# Shaping a minibinder against a TetR-family regulator

The target was a TetR-family transcriptional regulator from Tsukamurella, possibly a single domain of the full protein.

Target sequence: MSDGSARPPRRTQEQRRETTRTALLDATIESLAEVGYTGTTTRAVAARAGLTHGAQQHHYGTKLALVDAALKRFAQTLAESGPAVQMGRPESTSVSEWDRCVELLDSLWEMHRRQPVVGVISEMLALSRTDPEIRERMAENSTIAHLIARSSTATALPGLARVDGFGEWVLTVLAAMRGLLMLQPLGLQGEAGQTWDSMRDDLLAALRSKAAAQGVVV

Starting sequence of the 92-residue minibinder: DDDDDELHDELLRHFQRQLKRMGEELLELREEARRDPEKRSQYRTMYLDFLSFGKSAHRFVKKHGDRENAREFLRLFAELSRALSDFDDDDD

In silico complex, binder last:
């Protein structure tokens, strides 16, 4: 009697393919973050993943297919374990949702600052201006990502989610964080620079104004 | 509640649209894969992308989908899975 559950199964061809797929997609994000879209080649991605170029070609035939798959994988990770998802529904009414909102914004900014893929998304969005194939893929990915962000933040901040314009405010937050992130390498100082603290306070003020105008108290 | 339902319905529609598009790309690749082992291998990997996205979409959107849309998705899923079975027979 064969009992596969009592004995560790040998790695199957399907398991190997899945392992290779994820290694290639992770290596793709790392290459994009390091040398940009133009500087990334499928051969260099294969090398980063510990594979021959021929082995990589067995999985993805073009750079765009590889990059699109990598970005979709990252979006899936955010949908499952991003900061708003990890914050989850409030379990007590004794803590102000404004305090939760500050915590969420800080967590989102820390993710933007630390994750290589966020810079990659910004570059791909910039390339979308002049490359129709990139634009089509980024439009699809961005639509889903924006709806996930609106849904997950509404779950984390259900009282504030009743404010008309809350969803648009979430999109404003993401756009602002992306802009600040893109400016950081310039090292702008003094009056030409902006800090996360200052941006966060402006974003919170905007939501407070919307809430006050509508009588929403949380 | 109605606004939450509308957002989740819209998200479901976009998940389904993207799954349909990924499925159409796989169906086109299937035709090339009949004659090209390299394309077969690429099909197998991109099918894993399709499955991963479908599972993620399901976990995120908890509301029951439209029965018609669910059946269209299941039909596409079955057709793409049949191609994998055919390739396994051919590769043996």

The site on the target was mostly helical. It included a largely polar region around Arg17, Arg21 and Gln57 to Tyr60, a stretch from Lys72 to Glu80, and a helix bearing nonpolar Ile144, Leu147 and Ile148. The binder faced it with two helices.

All structures and outcomes here were computed, and none was measured. Each step made one or more swaps in the best binder so far, called the reference.

## 1. Glutamate 25 to tyrosine

With glutamate 25 changed to tyrosine, the design was expected to be a weaker binder. Glu25, on the binder's first helix, had formed a salt bridge with target Arg137, whereas tyrosine found no steady partner. Losing the charge pair was the likely cost, and the starting design remained the reference.

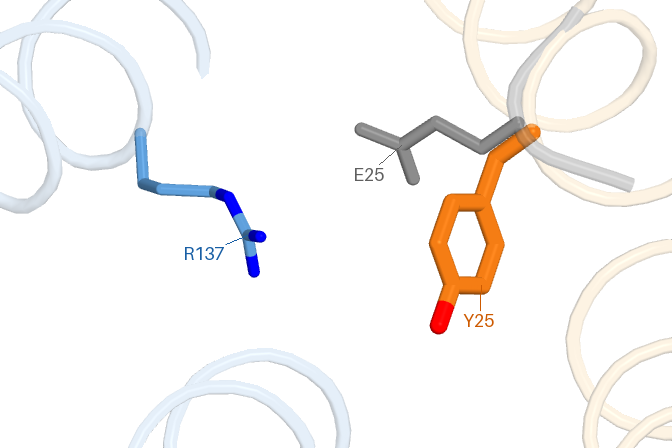
Glutamate 25 to tyrosine, with the old side chain in gray, the new one in orange and target Arg137 in blue. Each close-up shows one of several predicted models, with close polar atoms joined by dashes; a bond that most other predictions lack is treated as absent in the text.

## 2. Glycine 65 to methionine

Swapping glycine 65 to methionine gave what was expected to be a much stronger binder. Neither residue at this loop position made steady contact with the target. Elsewhere, binder Gln42 settled against target His58, while binder Glu38 lost a hydrogen bond to that histidine's backbone.

These small shifts did not explain so large a gain, although replacing flexible glycine may have steadied the binder's fold. The design carrying Met65 became the reference.

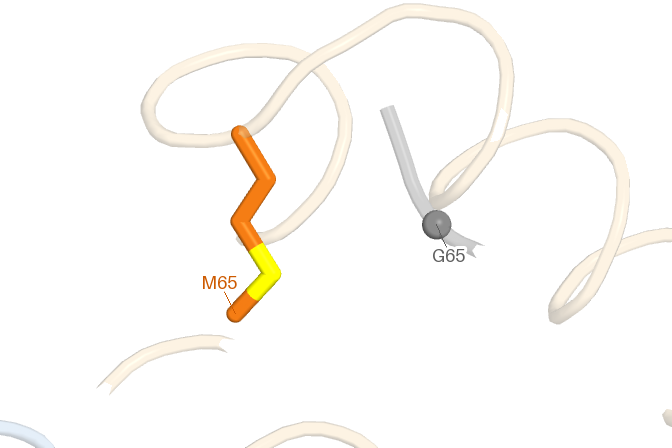
Glycine 65 to methionine, with the old binder laid onto the new pose and no target residue near enough to draw.

## 3. Arginine 44 to lysine, aspartate 88 to glutamate, aspartate 92 to asparagine

Changing arginine 44 to lysine, aspartate 88 to glutamate and aspartate 92 to asparagine left predicted binding about the same. Lysine kept a positive charge against target Arg17, as arginine had. In the binder's tail, positions 88 and 92 lost their backbone hydrogen bonds with target Arg10 and Arg7, respectively, suggesting that these bonds contributed little. The swaps were not kept.

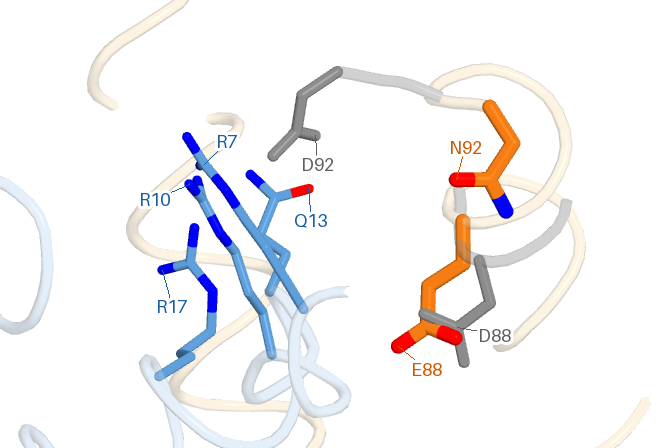
Aspartate 88 to glutamate and aspartate 92 to asparagine, with target Arg7, Arg10, Gln13 and Arg17.

## 4. Methionine 22 to lysine

The swap of methionine 22 to lysine was expected to make a much weaker binder. Binder Met22 had no steady target contact in the reference, while lysine grazed target Lys72, bringing like charges together. Binder Arg21 also lost its salt bridge to target Glu136 and its contact with Glu140, and binder Leu7 came away from target Leu147. Repulsion may have displaced the first helix. Methionine stayed.

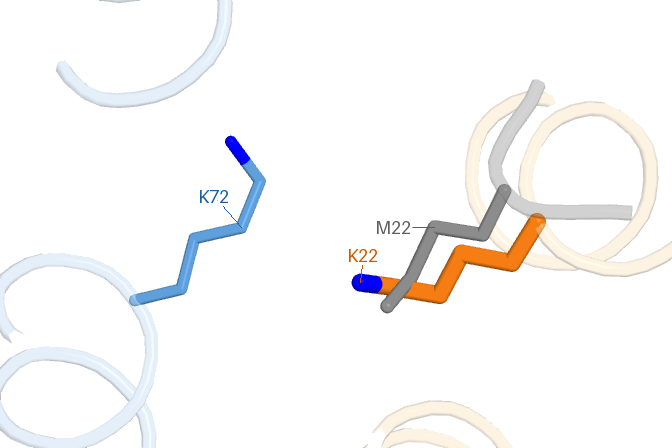
Methionine 22 to lysine, with target Lys72.

## 5. Glutamine 18 to leucine, threonine 45 to asparagine, leucine 48 to lysine

Together, glutamine 18 to leucine, threonine 45 to asparagine and leucine 48 to lysine were expected to give a much weaker binder, and they were discarded. The variant could not be placed reliably on the target, so its contacts were unknown.

In the reference, binder Gln18 lay against target Ile144. Binder Thr45 hydrogen-bonded to target Arg17 and His59, and binder Leu48 rested on target Arg17, Glu18 and Arg21. Lysine near two arginines or a poorly fitting asparagine could have disrupted this region, but no single swap could be blamed.

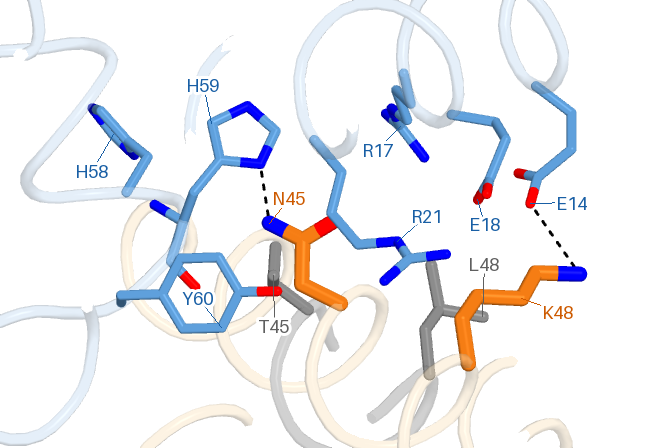
Threonine 45 to asparagine and leucine 48 to lysine, with target residues including Arg17, Glu18, Arg21, His59 and Tyr60.

## 6. Aspartate 91 to glutamate

After aspartate 91 was changed to glutamate, the design was expected to bind about as well as before. A glancing contact with target Arg7 disappeared, as did the backbone hydrogen bond between binder Asp88 and target Arg10. The swap preserved the charge in a tail that seemed loosely attached, and the reference stood.

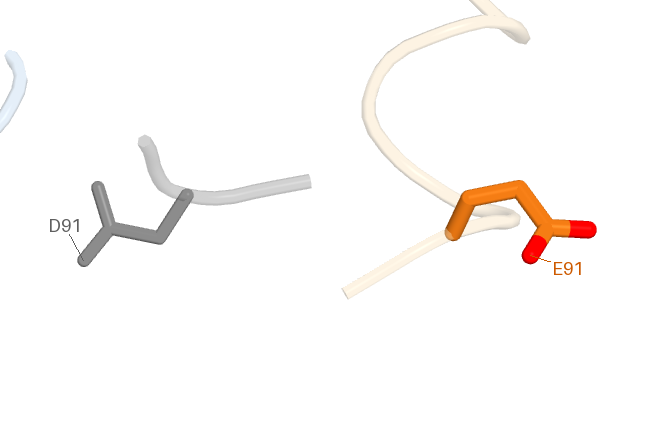
Aspartate 91 to glutamate, with the old binder overlaid on the new pose and no target residue close enough to show.

## 7. Phenylalanine 60 to tyrosine

Phenylalanine 60 to tyrosine made no appreciable difference to expected binding. Both rings lay against target Ile148, and tyrosine replaced a packing contact with target Ser151 by a hydrogen bond. A hydroxyl must give up water to bond at an interface, which may explain why nothing was gained. Phenylalanine was retained.

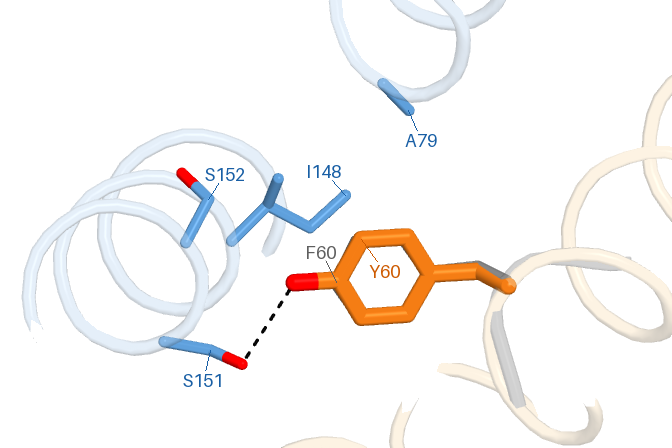
Phenylalanine 60 to tyrosine, with target Ala79, Ile148, Ser151 and Ser152.

## 8. Aspartate 88 to glutamate

Made alone, aspartate 88 to glutamate was expected to yield neither a stronger nor a weaker binder. Aspartate had leaned on target Arg10 and shared a backbone hydrogen bond with it, whereas glutamate only brushed it. As in step 3, this attachment appeared dispensable, and the swap was dropped.

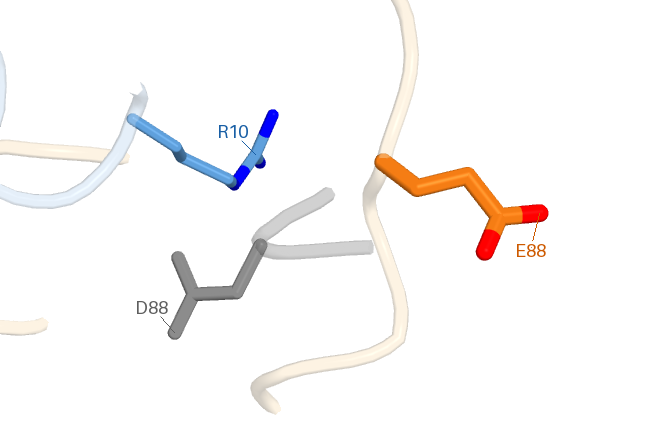
Aspartate 88 to glutamate near target Arg10, with the old binder laid onto the new pose.

## 9. Leucine 12 to tyrosine

The design with leucine 12 changed to tyrosine was expected to be a comparable binder. Neither side chain engaged the target steadily, which probably explained the tolerance. Binder Arg21 lost its salt bridge to target Glu136, and binder Asp88 its hydrogen bond to target Arg10, at no evident cost. The reference was unchanged.

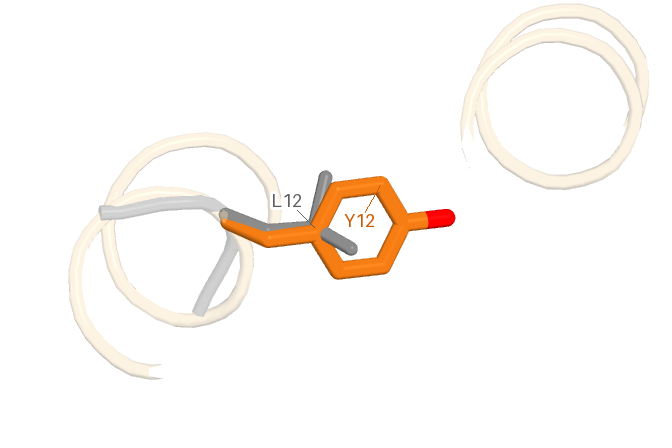
Leucine 12 to tyrosine, with no target residue near enough to draw.

## 10. Glutamate 10 to glutamine, glutamate 38 to glutamine, lysine 63 to serine

Predicted binding held level when glutamate 10 to glutamine, glutamate 38 to glutamine and lysine 63 to serine were combined. Binder position 10 loosened its contact with target Leu147, while position 38 kept target Gln57 and added His58. Binder position 63 traded a faint contact with target Val85 for one with Arg89. None of the removed charges had formed a salt bridge with the target, perhaps explaining why they were not missed. The swaps were set aside.

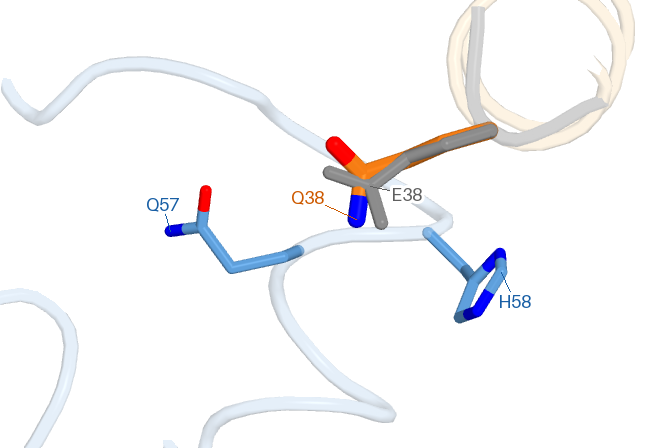
Glutamate 38 to glutamine, with target Gln57 and His58.

## 11. Glutamine 42 to alanine, threonine 45 to glutamine, aspartate 91 to glutamate

A much weaker binder was expected from glutamine 42 to alanine, threonine 45 to glutamine and aspartate 91 to glutamate. No reliable arrangement of the complex emerged, and the reference stayed.

Binder Gln42 had hydrogen-bonded to the target backbone at Gln57 and His58, while binder Thr45 nestled among target Arg21, His59 and Tyr60. Alanine offers no side-chain hydrogen bond, and glutamine may have been too long for threonine's place. Because the tail swap was neutral in step 6, suspicion fell on positions 42 and 45, though their effects could not be separated.

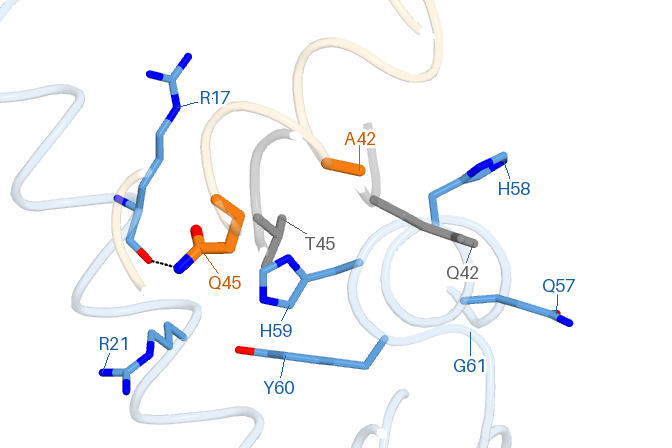
Glutamine 42 to alanine and threonine 45 to glutamine, with target Arg17, Arg21 and Gln57 to Gly61.

## 12. Leucine 7 to tyrosine, glutamine 42 to arginine, aspartate 89 to asparagine

The variant combining leucine 7 to tyrosine, glutamine 42 to arginine and aspartate 89 to asparagine was expected to be a much weaker binder and was not kept. Binder Tyr7 hydrogen-bonded to target Arg150 but gave up leucine's contacts with Leu147 and Ser151. Binder Arg42 retained the bonds to the target backbone yet lost the close fit against His58 and His59. Binder position 89 lost a slight contact with target Arg10.

The salt bridge from binder Glu25 to target Arg137 also broke. The bulkier side chains may have shifted the helices, but their individual shares were unresolved.

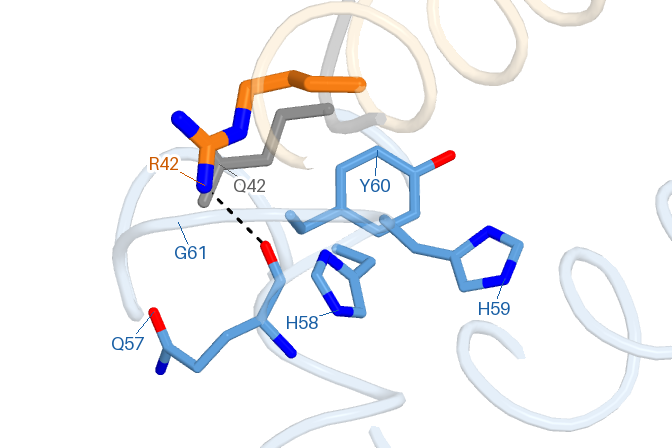
Glutamine 42 to arginine, with target Gln57 to Gly61.

## 13. Histidine 14 to leucine

Changing histidine 14 to leucine was expected to produce a weaker binder. Both side chains sat against target Thr143 and Leu147, so the contacts did not explain the loss. Histidine's flat, polar ring may have better suited a surface of mixed polarity, and it was retained.

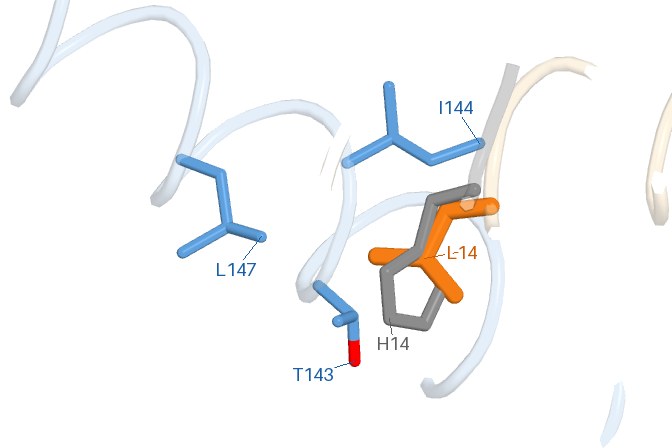
Histidine 14 to leucine, with target Thr143, Ile144 and Leu147.

## 14. Valine 61 to alanine

Valine 61 to alanine left the expected binding strength essentially unchanged. Neither residue touched the target steadily. Binder His14 gained a contact with target Ile144, and binder Arg21 shifted its packing from target Glu140 to Glu136, apparently minor adjustments. The swap was not carried forward.

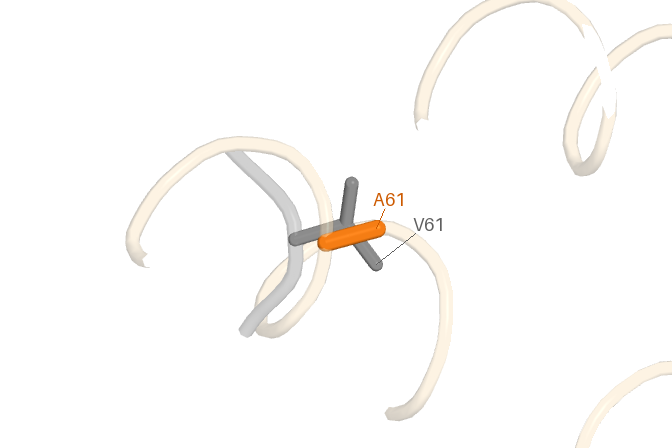
Valine 61 to alanine, with no target residue close enough to show.

## 15. Aspartate 1 to serine

With aspartate 1 swapped to serine, the design was expected to be a similar binder. The first residue had no lasting target contact in either form, and the bond between binder Asp88 and target Arg10 again vanished without apparent penalty. The reference stood.

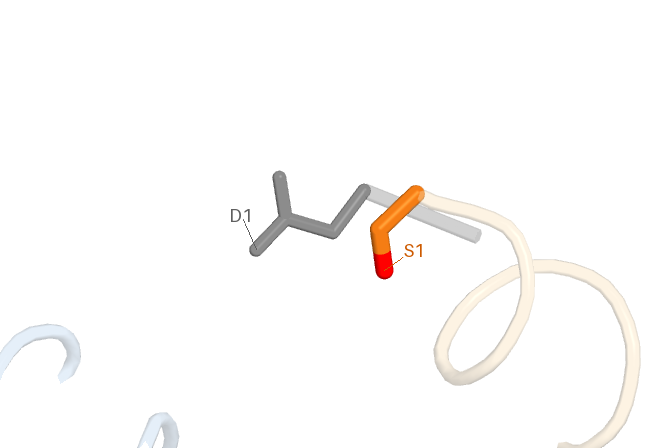
Aspartate 1 to serine, with no target residue near enough to draw.

## 16. Aspartate 4 to asparagine, phenylalanine 53 to leucine, histidine 64 to asparagine

The variant combining aspartate 4 to asparagine, phenylalanine 53 to leucine and histidine 64 to asparagine was expected to be a stronger binder. Binder Phe53 had rested on target Ile144, whereas leucine lay against target Lys72 and Gln76, whose carbon chains can accommodate a nonpolar neighbor. Binder Asn4 grazed target Ala154, and binder Asn64 brushed target Ser151 as well as Thr155.

Binder Gln18 gained a hydrogen bond to target Glu140, although binder Arg21 lost its bridge to target Glu136 and approached positive Lys72 and Arg137. The helices may have seated better overall, but no swap could be credited alone. All three entered the new reference.

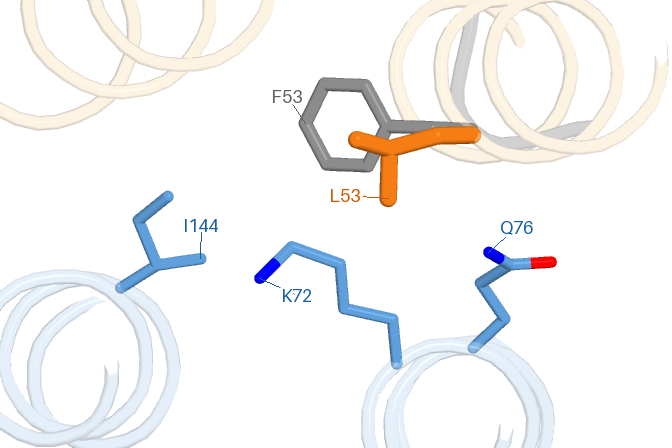
Phenylalanine 53 to leucine, with target Lys72, Gln76 and Ile144.

## 17. Leucine 7 to asparagine

Swapping leucine 7 to asparagine was expected to give a much weaker binder. Leucine had fitted against target Leu147, Arg150 and Ser151. Asparagine instead hydrogen-bonded to Arg150 and the backbone of Leu147, while binder Gln18 lost its bond to target Glu140. New hydrogen bonds apparently could not replace the nonpolar fit, a reading also consistent with tyrosine in step 12. Leucine stayed.

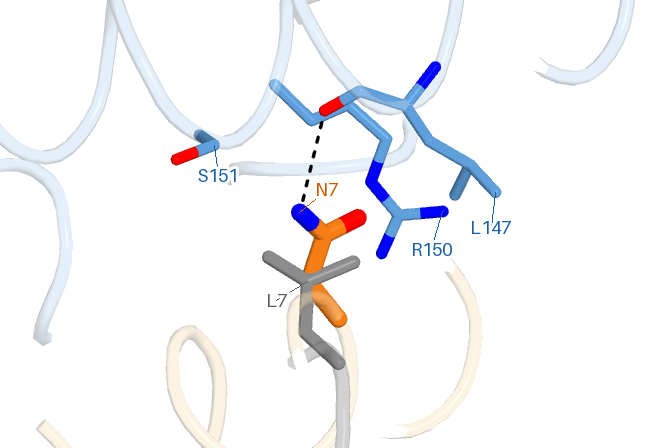
Leucine 7 to asparagine, with target Leu147, Arg150 and Ser151.

## What the target wants from a binder

The best design came from step 16 and was expected to be a much stronger binder than the start, with a confidently predicted interface. It carried glycine 65 to methionine, aspartate 4 to asparagine, phenylalanine 53 to leucine and histidine 64 to asparagine.

Final sequence: DDDNDELHDELLRHFQRQLKRMGEELLELREEARRDPEKRSQYRTMYLDFLSLGKSAHRFVKKNMDRENAREFLRLFAELSRALSDFDDDDD

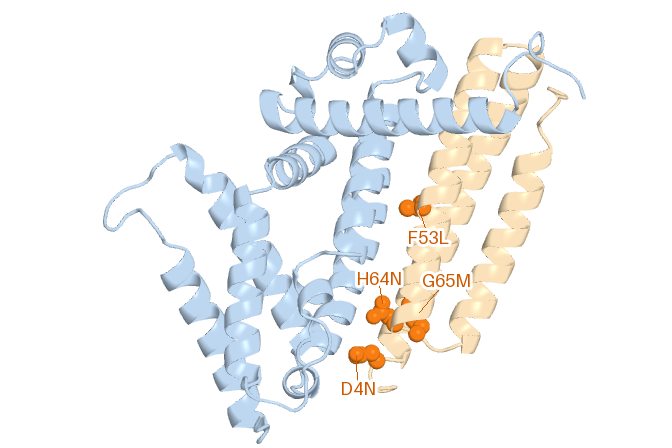
The final complex, with the target in pale blue, the binder in pale orange and side chains that differ from the start as orange spheres.

On the binder's first helix, the predictions favored aliphatic Leu7 against target Leu147, the ring of His14 beside target Thr143, and acidic Glu25 opposite target Arg137. Binder Leu11 and Phe15 covered the target's nonpolar patch but were never varied.

On the second helix, they favored keeping polar Gln42, compact, hydrogen-bonding Thr45 and nonpolar Leu48 against the region around target Arg17 and His59, although this evidence came from combined swaps. Binder Asp49 and Arg59, both untested, formed salt bridges with target Arg21 and Glu80, respectively. Binder Leu53 was favored together with Asn4 and Asn64, and methionine was strongly preferred to glycine at loop position 65.

The predictions argued against placing lysine at binder position 22 near target Lys72, trading the packing of binder Leu7 for hydrogen bonds, and disturbing the cluster around binder Thr45. Conservative swaps in the acidic tail offered no predicted gain.